# Fitting a nanobody to a DUF6933 protein

A glutamine sits on a helix among mostly oily neighbours, offering hydrogen bonds in a largely nonpolar patch. It belongs to our target, a DUF6933 domain-containing protein from Gammaproteobacteria. The binder is a 114-residue nanobody with three binding loops, CDR1 to CDR3.

Target sequence: MIQLRCTKKVQDFIGIKKDNLCEISECETMLGNWMVNIFIQDRRKVICFMNERTLLSFVLTGVKKTKAKEALESFPIGLSQLLTFEAIDSGAIESLIQDSSKIEITATNSRKLLGNMNDLIYLYQSLITAEGGLGHCDMTSIIMKINRTPQRVLDWGNSITVTKALLQCAT

Starting nanobody: QVQLVETGGGLVQPGGSLRLSCTASGFTFSNSVMTWYRQAPGKQRELVAVIRPKGGRTNYTDSVRGRFTISRDNTKNMVYLQMNSLKPEDTAVYYCNVLLDLSWGQGTQVTVSS

Predicted complex (target, then binder):
């Protein structure tokens, strides 16, 4: 079980009321919990997920308002795709996907992590635009580049390197 | 808008073969990583195969490696999945998609019955 820390934009998008948000809790999964935000690119909604411990991120496109809640339930699919593309061991991926089979939705609880998320979104938007927009960009290459960008909060390491190190320790 | 049409599914005996096709539109196909997924009844969709746009590098989930082959034709905006040595556990609805996109097609049913 994991928790998705959803911004107000995401809460409004999926139509969840404050009374139905789960309480914030710690989890013992290998990567822990994730922050979720949504942004508009080329008149389309894009959902961004960022790991709270490593800042590993990915985006999901093709999001429709009529299936807004299903978009968050697609988190395990998106994570599996990213980790497969990064050549993570298939056993580690299967374990992470099993841990994310039950998802709880919470509010955000860290202004600092929200700042990191919004910085990543700005970078996603900049790179997507530079490559000609959502219909033309190589999204996988953009995600891989962002996850290899040095981050000050990671002591100038990058999120994919920190993530791989964490997964090796959790074996 | 990403649009995908899967075809080629059917009923086949164990050990048989099928070739799935996917016609893609609404995006620059030649820049996109393409995938095949499957979903068995009562289970989550699972990744089956991935093919990169440049160089055509492929990857597979362990359960299909050596039996399934993903390929693409960038001139026709098509992705294929050749499935050999089919097993009952391969029974599922098969979907193609752009990596990390949620615009799923209807899929194509593959049934392997003993």
């Amino acid at each position: 079980m994991i928790q998705l820390r959803c911004t107000k934009k995401v809460q409004d998008f999926i139509g969840i009321k404050k009374d139905n948000l789960c309480e914030i809790s710690e989890c013992e999964t290998m990567l822990g919990n994730w922050m979720v935000n949504i942004f508009i690119q080329d008149r389309r909604k894009v959902i961004c997920f960022m790991n709270e411990r490593t800042l590993l991120s990915f985006v999901l496109t093709g999001v429709k308002k009529t299936k807004a809640k299903e978009a968050l339930e697609s988190f395990p699919i998106g994570l599996s795709q990213l980790l497969t593309f990064e050549a993570i061991d298939s056993g580690a991926i299967e374990s992470l996907i099993q841990d994310s089979s039950k998802i709880e939705i919470t509010a955000t609880n860290s202004r600092k992590l929200l700042g990191n998320m919004n910085d990543l979104i700005y970078l996603y938007q900049s790179l997507i635009t530079a490559e000609g927009g959502l219909g033309h960009c190589d999204m996988t290459s953009i995600i891989m580049k962002i996850n290899r960008t040095p981050q000050r909060v990671l002591d100038w390491g990058n999120s994919i390197t920190v993530t791989k190190a964490l997964l090796q320790c959790a074996t | 808008q990403v649009q995908l049409v899967e075809t080629g599914g059917g009923l086949v005996q164990p050990g048989g073969s099928l070739r799935l096709s996917c016609t893609a539109s609404g995006f620059t196909f030649s820049n996109s990583v393409m995938t095949w997924y499957r979903q068995a009844p009562g289970k989550q969709r699972e990744l089956v195969a991935v093919i990169r746009p440049k160089g055509g590098r492929t990857n597979y989930t362990d359960s299909v490696r050596g039996r399934f082959t993903i390929s693409r034709d960038n001139t026709k905006n098509m992705v294929y999945l050749q499935m050999n040595s089919l097993k009952p556990e391969d029974t599922a609805v098969y979907y193609c998609n752009v990596l990390l996109d949620l615009s799923w097609g209807q899929g194509t049913q593959v049934t392997v019955s003993s």

All structures here are predicted, and every outcome comes from comparing computed interfaces, with nothing measured. Each trial edits the parent, the best design so far. Numbering is sequential along each chain and follows no antibody scheme.

## 1. What does leucine 100 to glutamate do?

In CDR3, Leu100 rests against the target's Leu60, Gly78 and Gln81, our opening glutamine. Its backbone hydrogen-bonds to target Thr61 and Gln81.

Result: The modelled interface deteriorates sharply, and the nanobody cannot be placed reliably. Burying a charge in this oily spot is probably too costly.

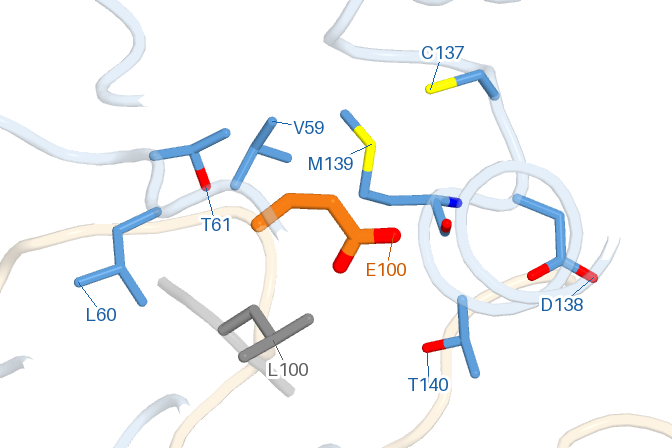
Leucine 100 (gray) to glutamate (orange), overlaid on the parent's pose, with target residues including Leu60, Thr61 and Thr140 in blue. Each close-up shows one of several predicted models, with close polar atoms joined by dashes; the description keeps to bonds found in a majority of the models.

## 2. How does threonine 28 to serine fare?

Thr28, in CDR1, hydrogen-bonds to Gly135 and His136 in a target loop.

Result: The variant scores below the parent, with no dependable pose. Serine keeps the hydroxyl, so threonine's methyl group may help orient those bonds.

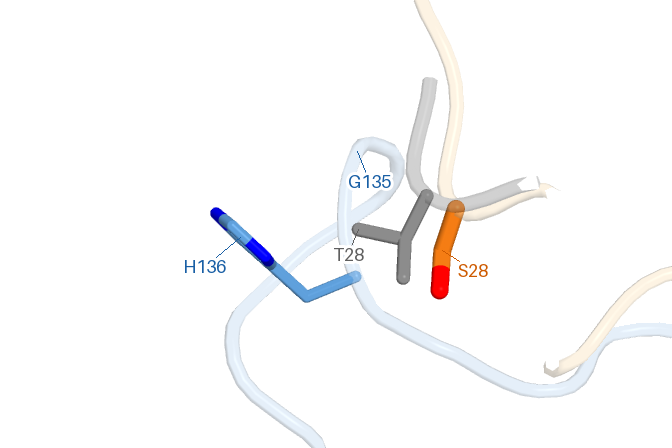
Threonine 28 to serine, beside target Gly135 and His136.

## 3. What about valine 33 to phenylalanine?

Val33 of CDR1 touches the target's Phe85 and Thr140.

Result: The modelled interface deteriorates, and the pose is uncertain. There may be too little room for a ring.

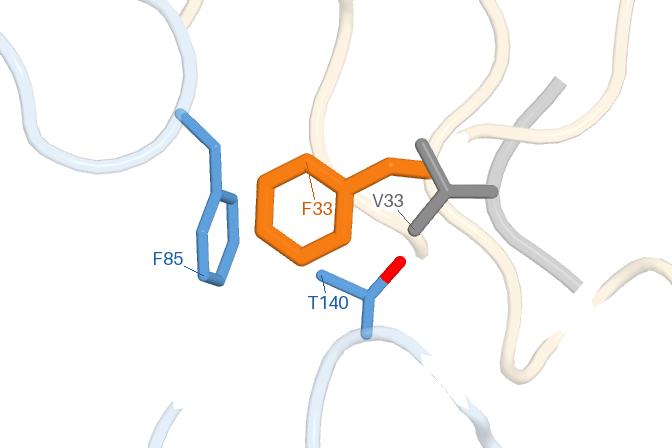
Valine 33 to phenylalanine, with target Phe85 and Thr140.

## 4. What follows from phenylalanine 27 to methionine?

Phe27, also in CDR1, only grazes target Gly135.

Result: The variant scores about level with the parent, which stays. Methionine makes the same faint contact and seems an adequate nonpolar substitute.

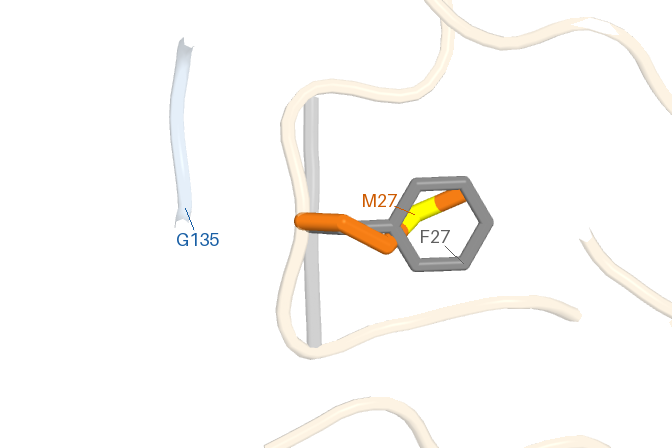
Phenylalanine 27 to methionine, near target Gly135.

## 5. What does arginine 52 to histidine do?

From CDR2, Arg52 leans on target Phe85 and hydrogen-bonds to its backbone.

Result: This design scores below the parent and has no trustworthy pose. Histidine may be too short to cover the same surface.

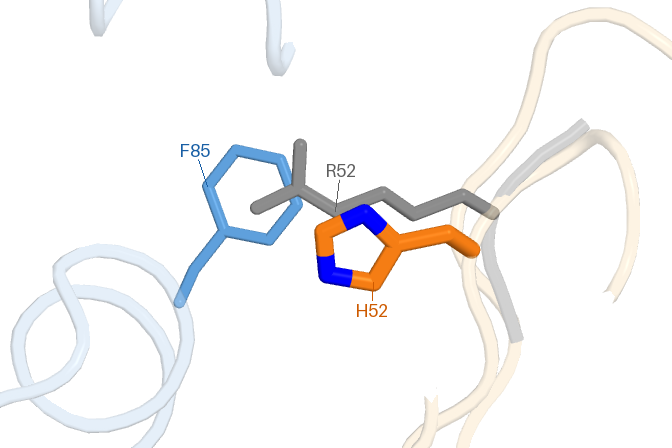
Arginine 52 to histidine, with target Phe85.

## 6. How does valine 33 to serine fare?

The binder's Val33 meets target Phe85 and Thr140 with a purely hydrocarbon side chain.

Result: The modelled interface improves greatly, and this design becomes the parent. Ser33 hydrogen-bonds to target Thr140. Elsewhere, binder Leu47 and Asn59 gain contact with target Gln81 and Thr84 respectively, while binder Asp101 loses its packing against target Thr61. A small polar side chain probably suits the threonine's hydroxyl better than valine or phenylalanine does.

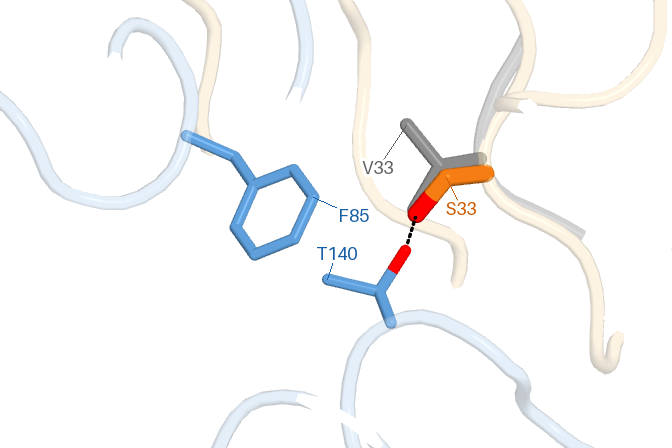
Valine 33 to serine, with target Phe85 and Thr140.

## 7. What about leucine 102 to phenylalanine?

Leu102 of CDR3 nestles against target Leu60 and Ala71 and pairs its backbone with that of target Thr61.

Result: The variant scores below the parent. The backbone bond survives, but the ring lies against the target's Val63, Lys67, Glu70 and Ala71. Leaving Leu60 for partly charged surroundings is likely a poor trade.

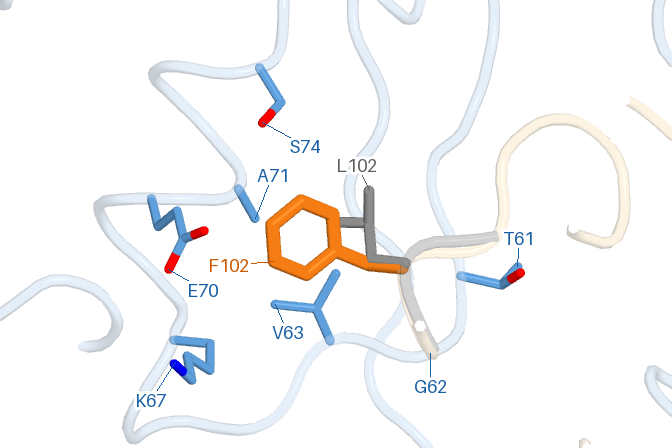
Leucine 102 to phenylalanine, among target residues including Val63, Lys67, Glu70 and Ala71.

## 8. What comes of asparagine 31 to leucine?

In CDR1, Asn31 hydrogen-bonds to the backbone of target His136.

Result: The modelled interface deteriorates badly. Leucine merely brushes target His136, Cys137 and Asp138, and binder Leu47 parts from target Gln81. The likely cost is a lost hydrogen bond with little packing in return.

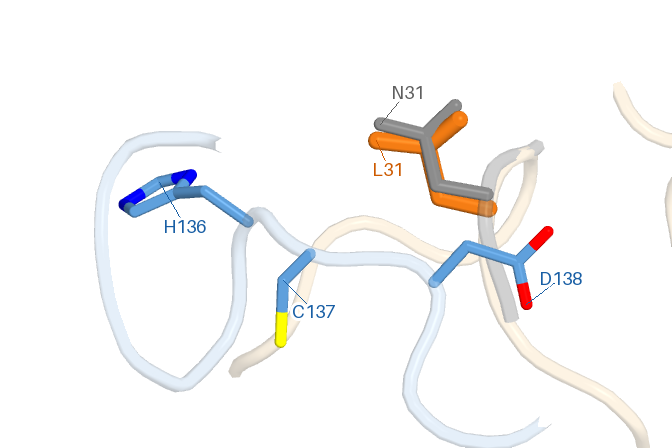
Asparagine 31 to leucine, beside target His136, Cys137 and Asp138.

## 9. What does arginine 52 to tryptophan do?

In the current parent, Arg52 only skims the target's Thr140, Ser141 and Met144.

Result: The two designs score alike, so arginine stays. Tryptophan rests on target Phe85, suggesting that it has a reach histidine lacks, though this brings no net gain.

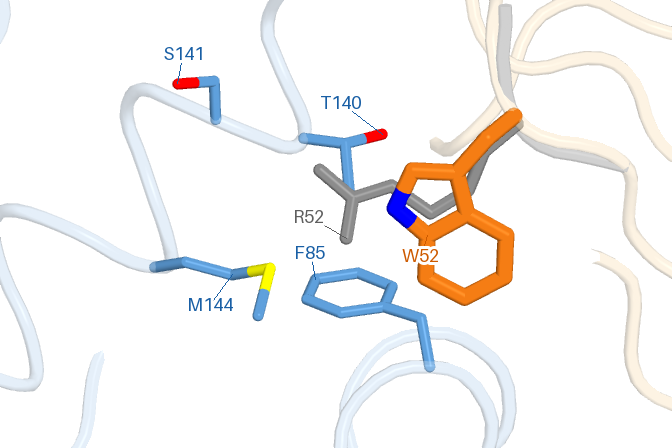
Arginine 52 to tryptophan, with target Phe85, Thr140, Ser141 and Met144.

## 10. How does phenylalanine 27 to tyrosine fare?

This edit adds a hydroxyl to the binder ring that lightly touches target Gly135.

Result: The design scores far below the parent. Yet Tyr27 sits more firmly against Gly135, and binder Gln1 gains contact with target Arg44. These contacts do not explain the drop.

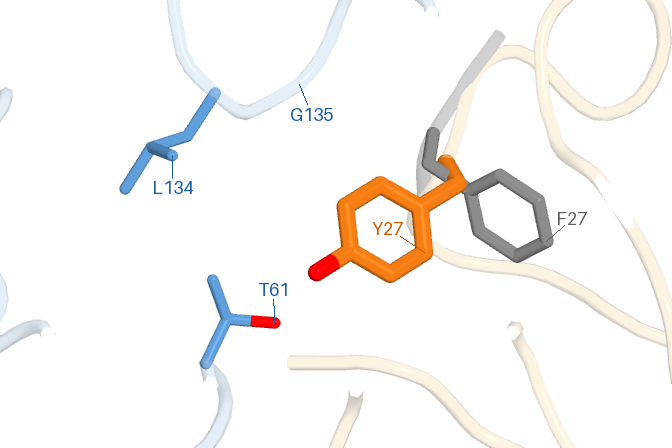
Phenylalanine 27 to tyrosine, with target Thr61, Leu134 and Gly135.

## 11. What about phenylalanine 27 to glutamine?

A flexible amide replaces the same ring at the edge of target Gly135.

Result: The modelled interface deteriorates. Gln27 makes no lasting target contact, and neighbouring Thr28 loses its backbone pairing with target Gly135 and its bond to target His136. Binder Pro53 and Asp62 gain packing against target Asp138 and Ser90 respectively, but Asp62 also nears the like-charged target Asp89. A polar residue at 27 may unsettle CDR1 and shift the binder.

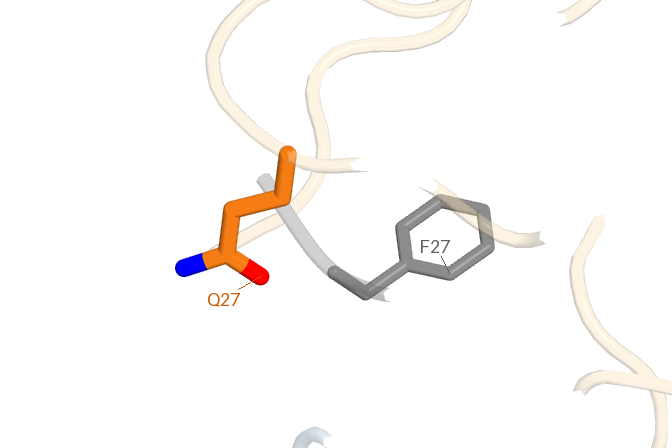
Phenylalanine 27 to glutamine, with the parent overlaid on the new pose and no target residue near enough to draw.

## 12. What follows from phenylalanine 27 to serine?

Here the binder's large ring, in glancing contact with target Gly135, gives way to a small polar group.

Result: The variant scores far below the parent. Ser27 still grazes Gly135, and binder Asn31 gains packing against target His136. However, binder Thr28 loses its bond to His136, and binder Leu47 leaves target Gln81. Since only methionine matches phenylalanine, position 27 probably supports the loop through nonpolar bulk.

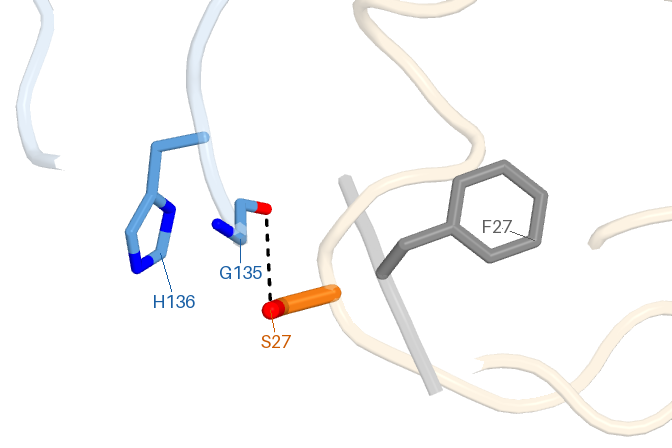
Phenylalanine 27 to serine, near target Gly135 and His136.

## 13. What does aspartate 101 to serine do?

Asp101, in CDR3, hydrogen-bonds to target Thr61.

Result: The modelled interface holds about steady, and the parent stays. Serine scarcely reaches Thr61, so this side-chain bond appears to contribute little.

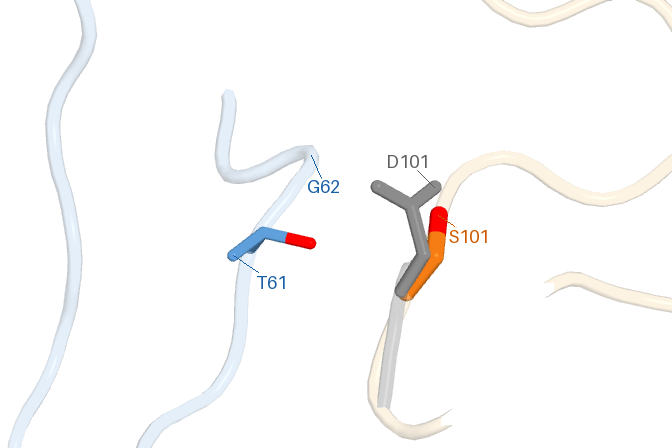
Aspartate 101 to serine, with target Thr61 and Gly62.

## 14. What about leucine 100 to phenylalanine?

In this parent, Leu100 contacts the target's Phe58, Leu60, Gly78 and Gln81, while its backbone bonds to target Thr61 and Gln81.

Result: The variant scores above the parent and replaces it. Phe100 keeps the backbone bonds and most of the packing, trading target Gly78 for Leu82, Thr140 and Ile143. The ring probably fills this hydrophobic pocket more completely. That seems to outweigh two losses: binder Leu47's contact with target Gln81, and binder Asp62's bond to target Ser90.

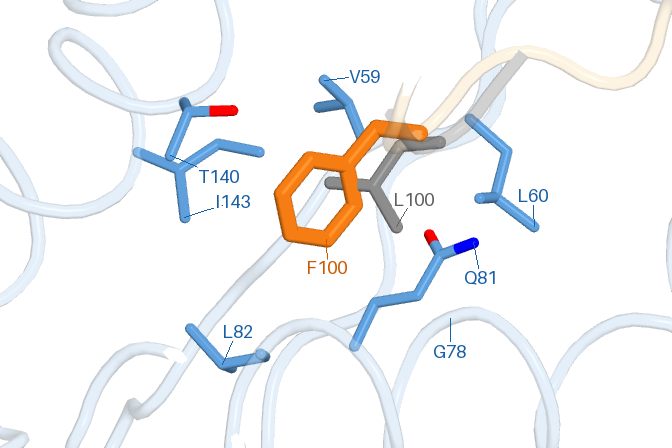
Leucine 100 to phenylalanine, among target residues including Leu60, Gln81, Leu82, Thr140 and Ile143.

## 15. How does glycine 55 to serine fare?

Gly55 lies in CDR2 and has no consistent contact with the target.

Result: Little changes in the modelled interface, and glycine stays. Serine finds no regular partner either, presumably because it sits too far away.

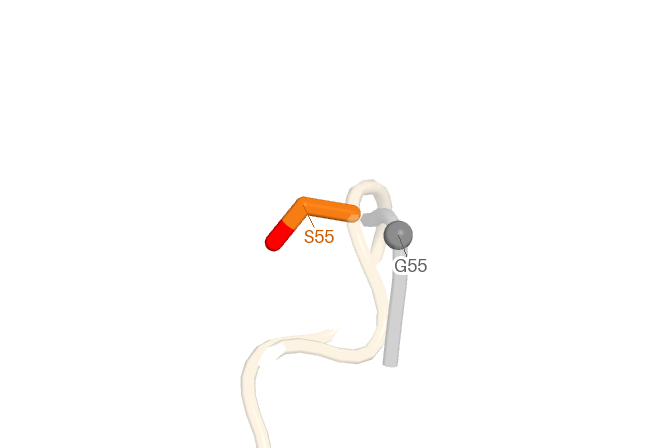
Glycine 55 to serine, with no target residue close enough to show.

## 16. What comes of leucine 99 to alanine?

Leu99 of CDR3 presses against the target's Gln81, Phe85 and Thr140.

Result: The modelled interface improves, and the edit is carried forward. Of those three, Ala99 touches only Phe85, but binder Leu47 and Val50 now meet target Thr84, and binder Arg52 meets target Thr140. Removing bulk may let the surrounding surface settle closer.

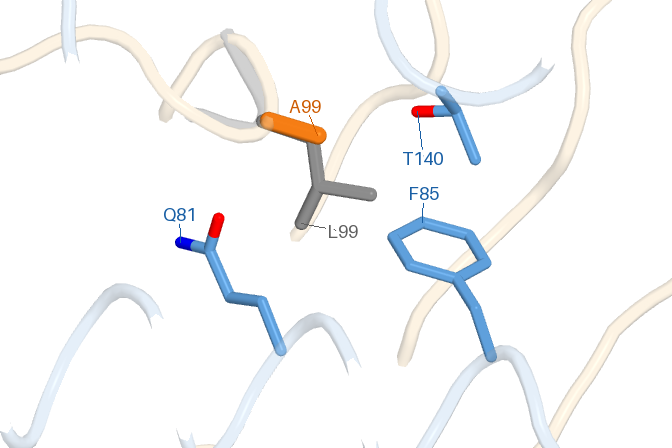
Leucine 99 to alanine, with target Gln81, Phe85 and Thr140.

## 17. What does threonine 35 to serine do?

Thr35, at the end of CDR1, makes only slight contact with target Gln81.

Result: The variant scores on a par with the parent and is not kept. Ser35 hydrogen-bonds to Gln81, which may already have enough partners.

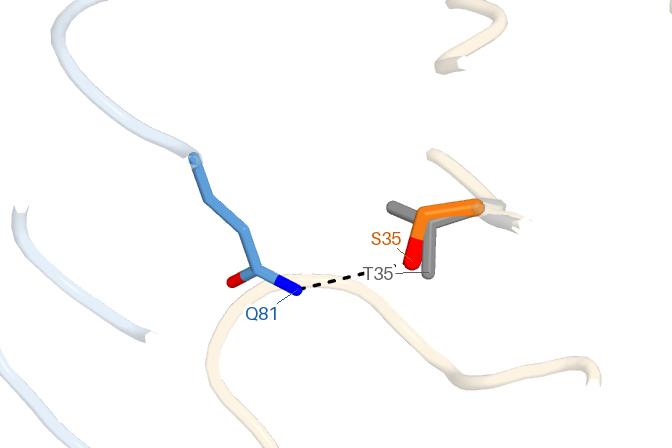
Threonine 35 to serine, beside target Gln81.

## 18. What about lysine 54 to glycine?

Lys54, in CDR2, has no stable partner on the target.

Result: The modelled interface is essentially unchanged, so lysine remains. Glycine also lacks a steady contact, suggesting that this side chain matters little here.

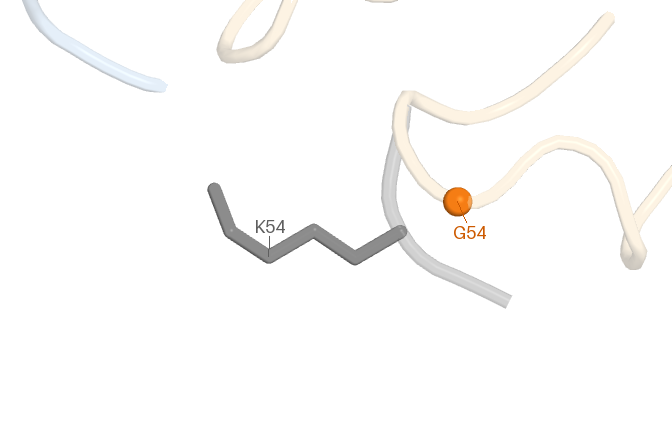
Lysine 54 to glycine, with no target residue within drawing range.

## What this target wants

The best design comes from trial 16 and scores far above the start, with a confidently predicted interface. It combines valine 33 to serine, leucine 100 to phenylalanine and leucine 99 to alanine.

Final nanobody: QVQLVETGGGLVQPGGSLRLSCTASGFTFSNSSMTWYRQAPGKQRELVAVIRPKGGRTNYTDSVRGRFTISRDNTKNMVYLQMNSLKPEDTAVYYCNVAFDLSWGQGTQVTVSS

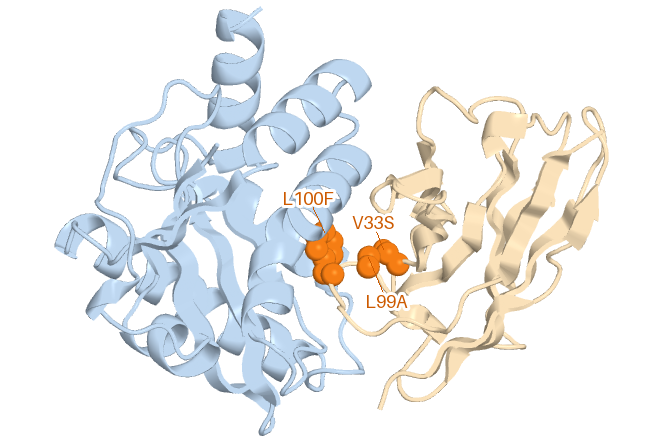
The final complex, with the target pale blue, the binder pale orange and the changed side chains as orange spheres.

In CDR3, the predictions favor a large hydrophobic side chain at 100, reaching between the target's strand and helices. Beside it they prefer a small alanine at 99, and leucine over phenylalanine at 102. The backbones of 100 and 102 fasten the loop to target Thr61.

In CDR1, they favor well-placed hydrogen bonds: Ser33 to target Thr140, and Thr28 and Asn31 to the target's Gly135–His136 loop, with nonpolar phenylalanine or methionine at 27. Along the target helix, binder Tyr37 and Asn97 bond to Gln81, while binder Leu47, Val50 and Asn59 cover Thr84, although no trial tests these five. At binder position 52, arginine and tryptophan serve about equally, and the edits at 35, 54, 55 and 101 make little difference.

For predicted binding, the binder should avoid glutamate at 100, a bulky ring at 33 or 102, polar groups at 27, serine at 28, leucine at 31 and histidine at 52.